Q: What is the target?

A: D-erythro-7,8-dihydroneopterin triphosphate 2'-epimerase from Fokinia, possibly just one domain of it. The site is mostly helical, mixing hydrophobic and charged side chains, with loops and a strand alongside.

Q: The binder is a nanobody, and both chains are numbered sequentially.

Target: MGLSDFSTAILRISQLALLVHLGCSKEERQFKQEVWIDVSLEFSTLPNACLDDRISSCVCYKSLCDKILLFAEKASFNTIERLAYAIYEIITDYIIKSSENPFKHAIEVDIHKKNTPTTAIREGAFFKLRINNDVNVFDTL

Starting nanobody: QVQLQESGGGLVQAGGSLRLSCAVSGISVSLAQVYWYRQAPGKQRELVAIIFPVVGNNYADSAKGRFTISRDNTKNTVYLQMDNLKPEDTAVYYCNARDPSGGYWGQGTQVTVSS

How do they meet?

A: Every structure and binding effect here is inferred by computation, not observed. The binder's CDR2 lies against the target's helix from R82 to K97, while CDR3 and framework residues reach the stretch from N133 to L141. This design is the first baseline.

Q: Tell me whether Q33S, V55R and R98F leave predicted binding better or worse than the baseline.

A: Worse. In the baseline, binder Q33 hydrogen-bonds to target Y88, V55 nestles among target F71, A86, E89 and I90, and R98 bonds to the backbone of target D134. The variant has no reliable placement. Arginine may suit that largely hydrophobic pocket poorly, but no edit is isolated.

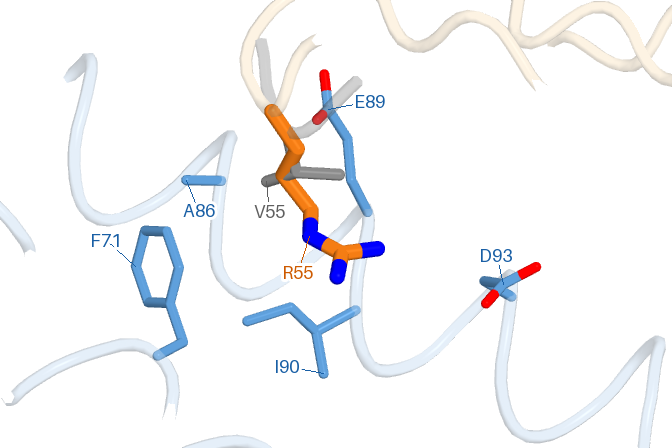
V55R beside target F71, A86, E89 and I90, with the old side chain gray, the new one orange and target residues blue. Each close-up shows one of several predicted models, with close polar atoms joined by dashes; only those that persist from model to model count as bonds in the text.

Q: Are Q33K, V54Y and Y59R a predicted upgrade?

A: No, a large downgrade. Binder V54 sits among target F77, R82, Y85, A86 and E89, and Y59's backbone bonds to target K97. The variant's position is uncertain; tyrosine may be too bulky for valine's niche.

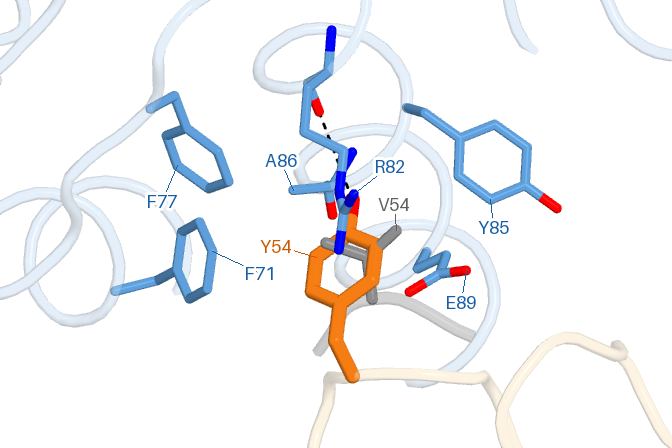
V54Y with target F77, R82, Y85, A86 and E89.

Q: How do L31F, F52P and Y59F look for binding?

A: Very poor; predicted binding deteriorates sharply, with no dependable arrangement. Binder L31 only grazes target Y85, but F52 covers target E89, T92 and D93. Proline would remove that broad ring and could distort CDR2.

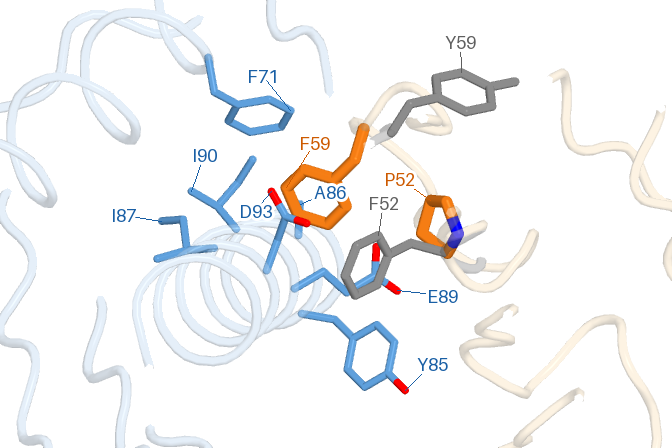
Y59F and F52P, laid onto the earlier design's pose, with target Y85, E89, I90 and D93.

Q: How do Y35L, F52K and V54N affect the thermodynamic favourability of binding?

A: It is predicted to drop steeply, and the complex is poorly defined. Binder Y35 normally leans on target I96. The other edits make two hydrophobic contact residues polar, plausibly costly where water is excluded.

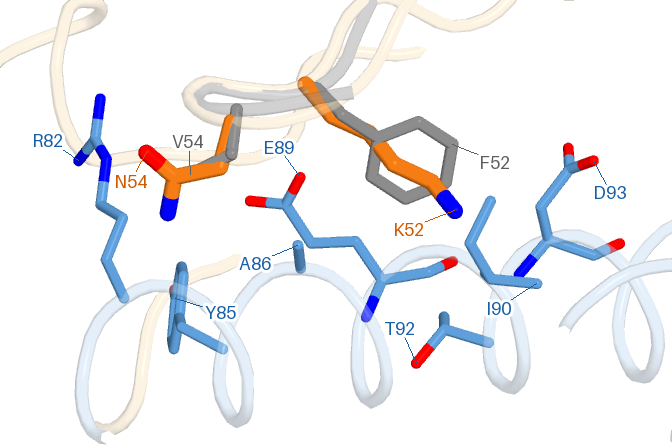
V54N and F52K, laid onto the earlier design's pose, with target R82, Y85, E89, T92 and D93.

Q: Is the F52L variant predicted to bind more strongly?

A: No, far more weakly, with no trustworthy placement. This lone edit suggests that being hydrophobic is insufficient: leucine probably cannot replace the flat ring spanning target E89, T92 and D93.

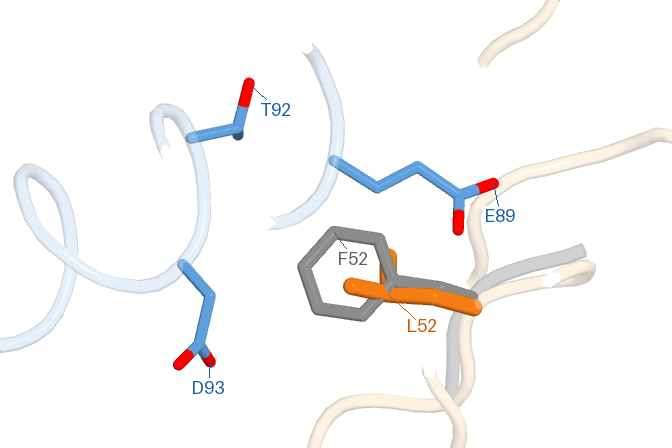
F52L with target E89, T92 and D93.

Q: Tell me whether Y35N, I50L and F52Y leave predicted binding better or worse.

A: Far worse, and the docking is unresolved. Binder I50 only brushes target D93 and K97. Tyrosine keeps the ring at 52 but adds a hydroxyl, while asparagine removes the ring against target I96. Either could hurt.

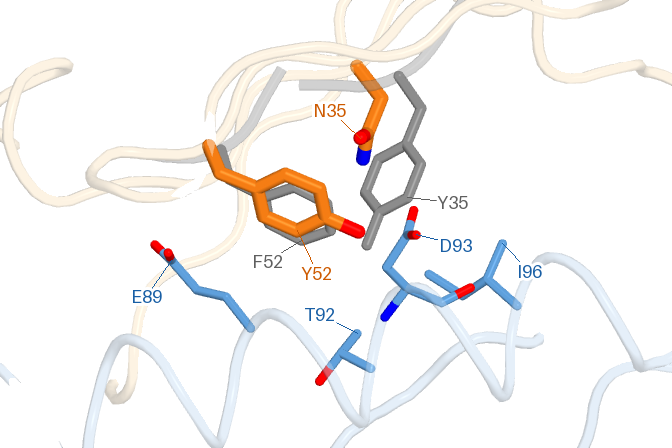
F52Y and Y35N with target E89, T92, D93 and I96.

Q: Are L31I, F52Y and V55N an upgrade?

A: No, a large predicted downgrade, again without a credible complex. Asparagine at binder position 55 would put a polar amide beside target F71 and I90, though F52Y is also suspect.

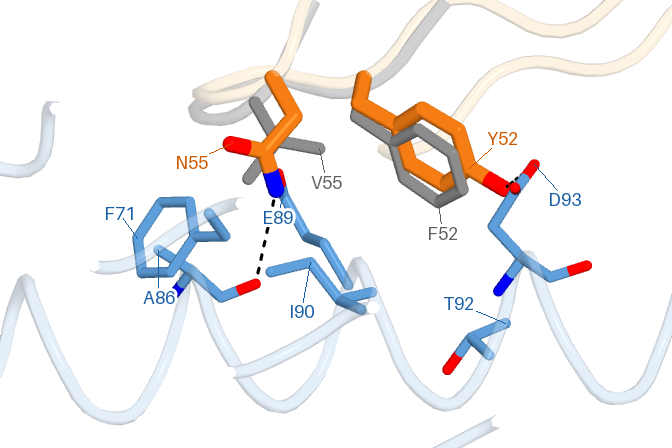
V55N and F52Y with target F71, E89, I90 and D93.

Q: How does V55I look for binding?

A: Promising: predicted binding improves. Isoleucine keeps valine's contacts with target F71, A86, E89 and I90, including the backbone hydrogen bond to E89, and its extra carbon probably fills the pocket better. Binder R45 and R98 also gain hydrogen bonds, to target F138's backbone and N133 respectively. V55I joins the baseline.

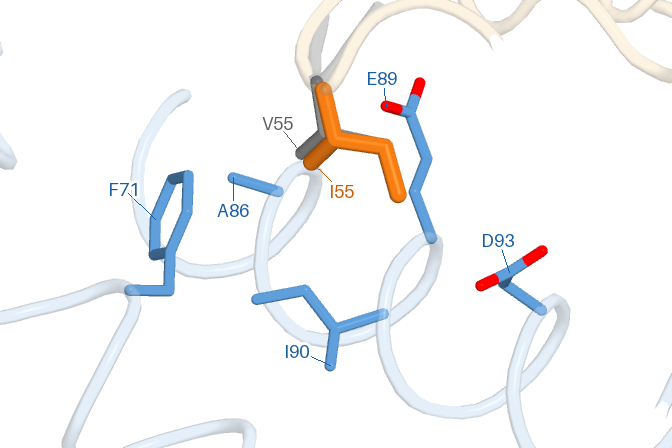
V55I with target F71, A86, E89 and I90.

Q: How do A32L, N58D and G103Q affect the favourability of binding?

A: It goes up in the prediction, and all three carry forward. Binder position 58 trades hydrogen bonds with target D93 and K97 for a salt bridge to K97, despite D93's nearby negative charge. Binder Q103 now meets target V135, and P100 meets target I131, while L32 has no lasting contact. The new R45 and R98 bonds disappear. Credit cannot be divided.

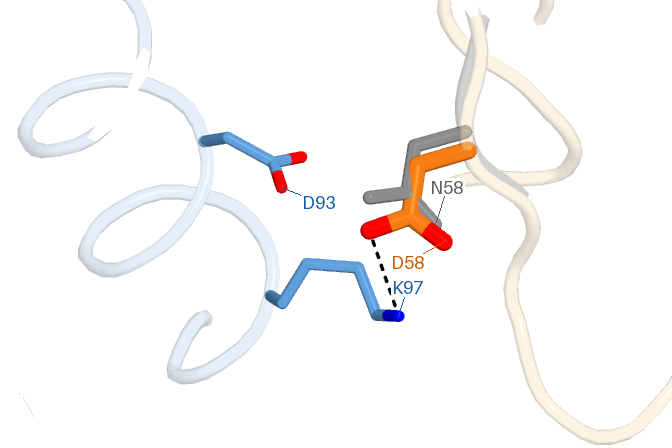
N58D with target D93 and K97.

Q: Is the Y59I variant predicted to bind more strongly?

A: No, far more weakly. The backbone bond to target K97 goes, and binder D58 loses its packing against target D93. Isoleucine has the same backbone atoms, so the effect is presumably indirect, perhaps through a shift in CDR2.

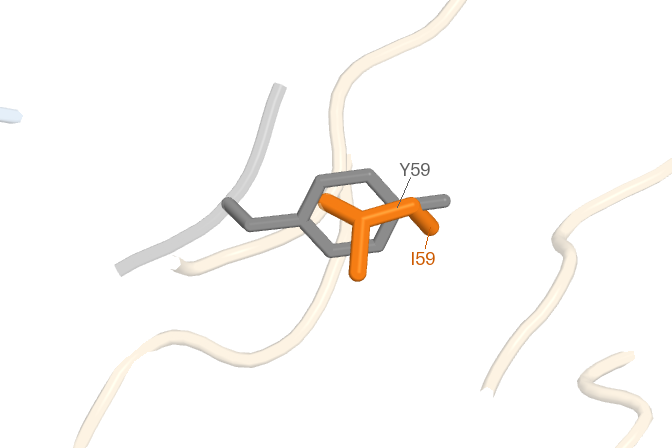
Y59I, with no target residue close enough to draw.

Q: Tell me whether Q33Y leaves predicted binding better or worse.

A: Far worse. Binder Q33 hydrogen-bonds to target Y88, whereas the variant cannot be placed with confidence. A rigid ring may not fit where the slender amide does.

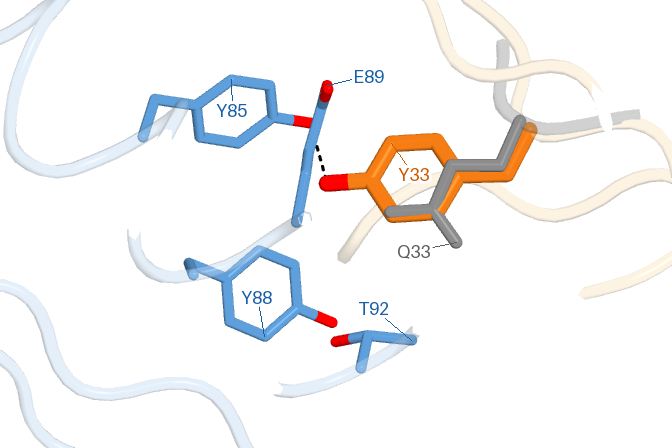
Q33Y with target Y85, Y88, E89 and T92.

Q: Are L31E, N57S and D58N an upgrade?

A: No, a predicted downgrade. Binder N58 regains hydrogen bonds to target D93 and K97 but gives up the salt bridge. E31 just skims target R82 and Y85, and position 57 stays out of contact. The lost charge pair may matter, but is not isolated.

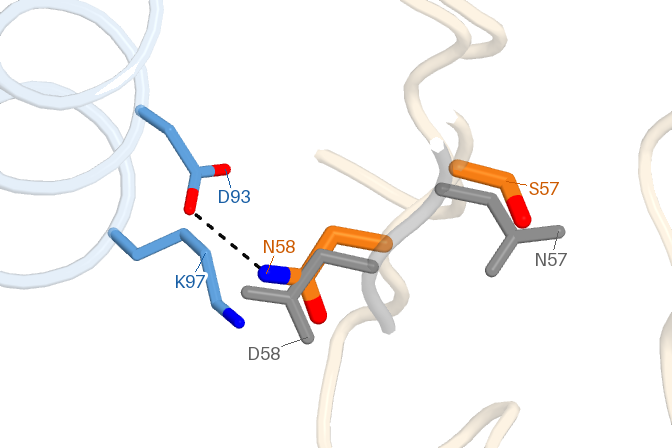
D58N and N57S with target D93 and K97.

Q: How do V54A, Y59R and N96K look for binding?

A: Very poor; predicted binding deteriorates greatly. Binder A54 keeps its backbone bond to target E89, but of valine's packing only target A86 remains, suggesting an underfilled niche. R59 loses the backbone bond to target K97, and binder K96 merely grazes target D134 and V137.

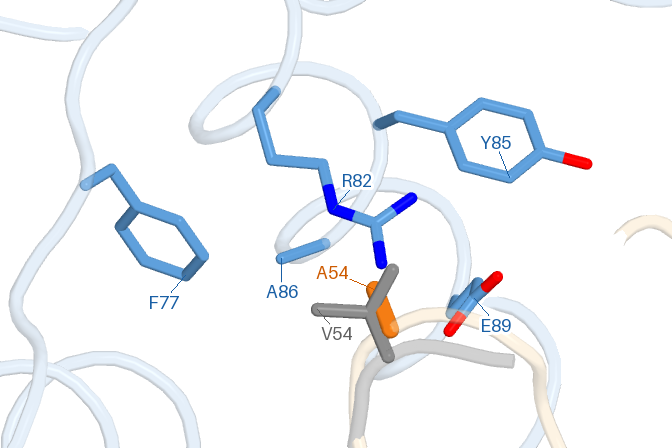
V54A with target F77, R82, Y85, A86 and E89.

Q: How does G102N affect the favourability of binding?

A: It is essentially unaffected in the prediction. Neither residue at this CDR3 position holds a contact with the target, and the baseline stays.

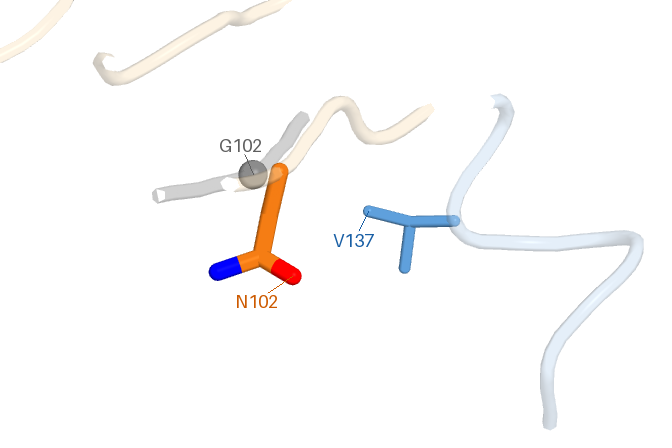
G102N with target V137.

Q: Is the variant with I50V, F52L and Y59D predicted to bind more strongly?

A: No, far more weakly. Binder L52 retains target D93 but loses E89 and T92, consistent with needing the ring. D59 loses touch with target K97, V50 remains marginal, and binder Q33's bond to target Y88 breaks. New contacts, including binder Y35's bond to target D93, evidently don't compensate.

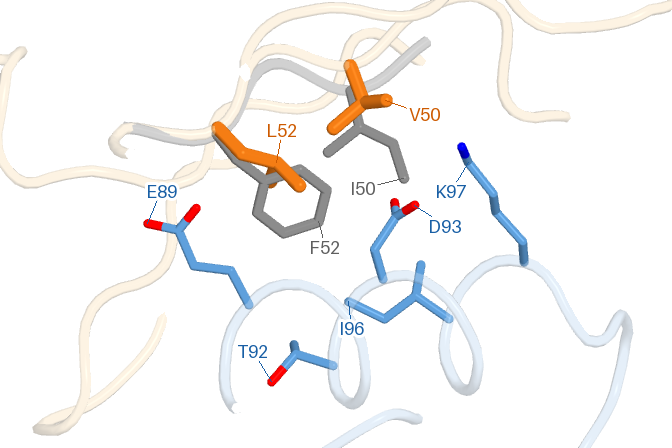
F52L and I50V with target E89, T92, D93, I96 and K97.

Q: Tell me whether R98L leaves predicted binding better or worse.

A: Far worse. Binder R98 now rests against target V137, whereas leucine only brushes target N133. Arginine's reach may matter, though this small contact change hardly explains so large a drop.

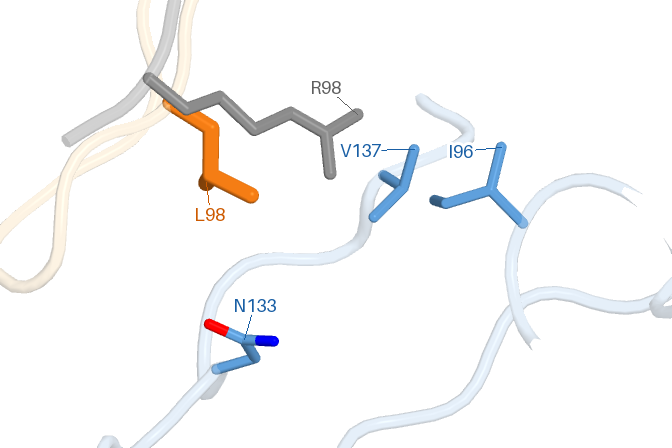
R98L with target I96, N133 and V137.

Q: Are P53V, D58S and G102N an upgrade?

A: Yes, a predicted upgrade, and all three enter the baseline. Binder P53 has only glancing contacts; valine presses against target Y85 and forms a backbone bond to target E89, plausibly using the NH that proline lacks. S58 hydrogen-bonds to target D93 and K97, giving up both the salt bridge and the like-charge pairing. Binder Q33 switches its bond from target Y88 to E89, W105 meets target F138, and Y59's backbone bond goes. N102 makes no steady contact and was neutral alone, so the CDR2 edits are likelier contributors.

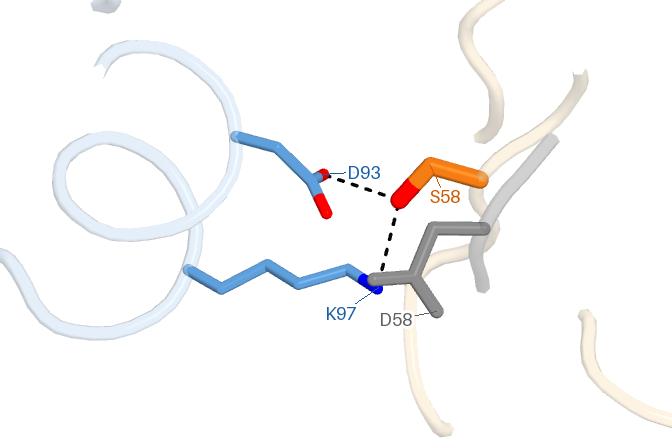
D58S with target D93 and K97.

Q: How does V54H look for binding?

A: Poor; predicted binding deteriorates. Histidine gains a hydrogen bond to target R82 and contact with Y85, but loses F77. Binder P100 and W105 also leave target I131 and F138. The new bond seemingly cannot repay the disturbed hydrophobic fit.

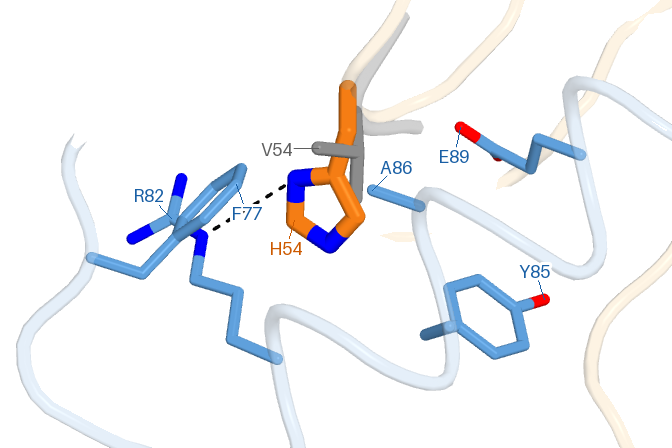
V54H with target F77, R82, Y85, A86 and E89.

Q: Which design is best overall?

A: The one from round 17, carrying A32L, P53V, V55I, N58S, G102N and G103Q relative to the start. It is predicted to bind far better, with a confidently modelled interface.

Final nanobody: QVQLQESGGGLVQAGGSLRLSCAVSGISVSLLQVYWYRQAPGKQRELVAIIFVVIGNSYADSAKGRFTISRDNTKNTVYLQMDNLKPEDTAVYYCNARDPSNQYWGQGTQVTVSS

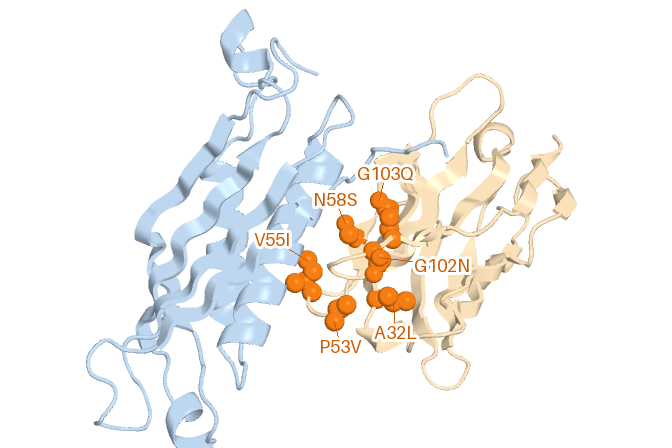
The final complex, target pale blue and binder pale orange, with side chains that differ from the start as orange spheres.

Q: What does this target want from a binder?

A: The predictions favor a close-fitting hydrophobic CDR2: phenylalanine at 52 across the target helix, valine at 54 beside target F77 and A86, and isoleucine at 55 against target F71 and I90. The backbones of binder residues 53 to 55 all bond to target E89. Valine at 53 and a small, neutral hydrogen-bonding serine at 58, facing target D93 and K97, belong to the best combination, though neither is tested alone. Around this core, binder Y35 and L47 cover target I96, P100 meets target Y85 and I131, and R45 and W105 meet target F138.

They also favor keeping binder Q33, Y59 and R98, since a single replacement at each is very costly, even though the last two show no clear final contact. They argue against losing the ring at 52, crowding position 33 or replacing valine at 54 and, less certainly, against polar or charged side chains at 55.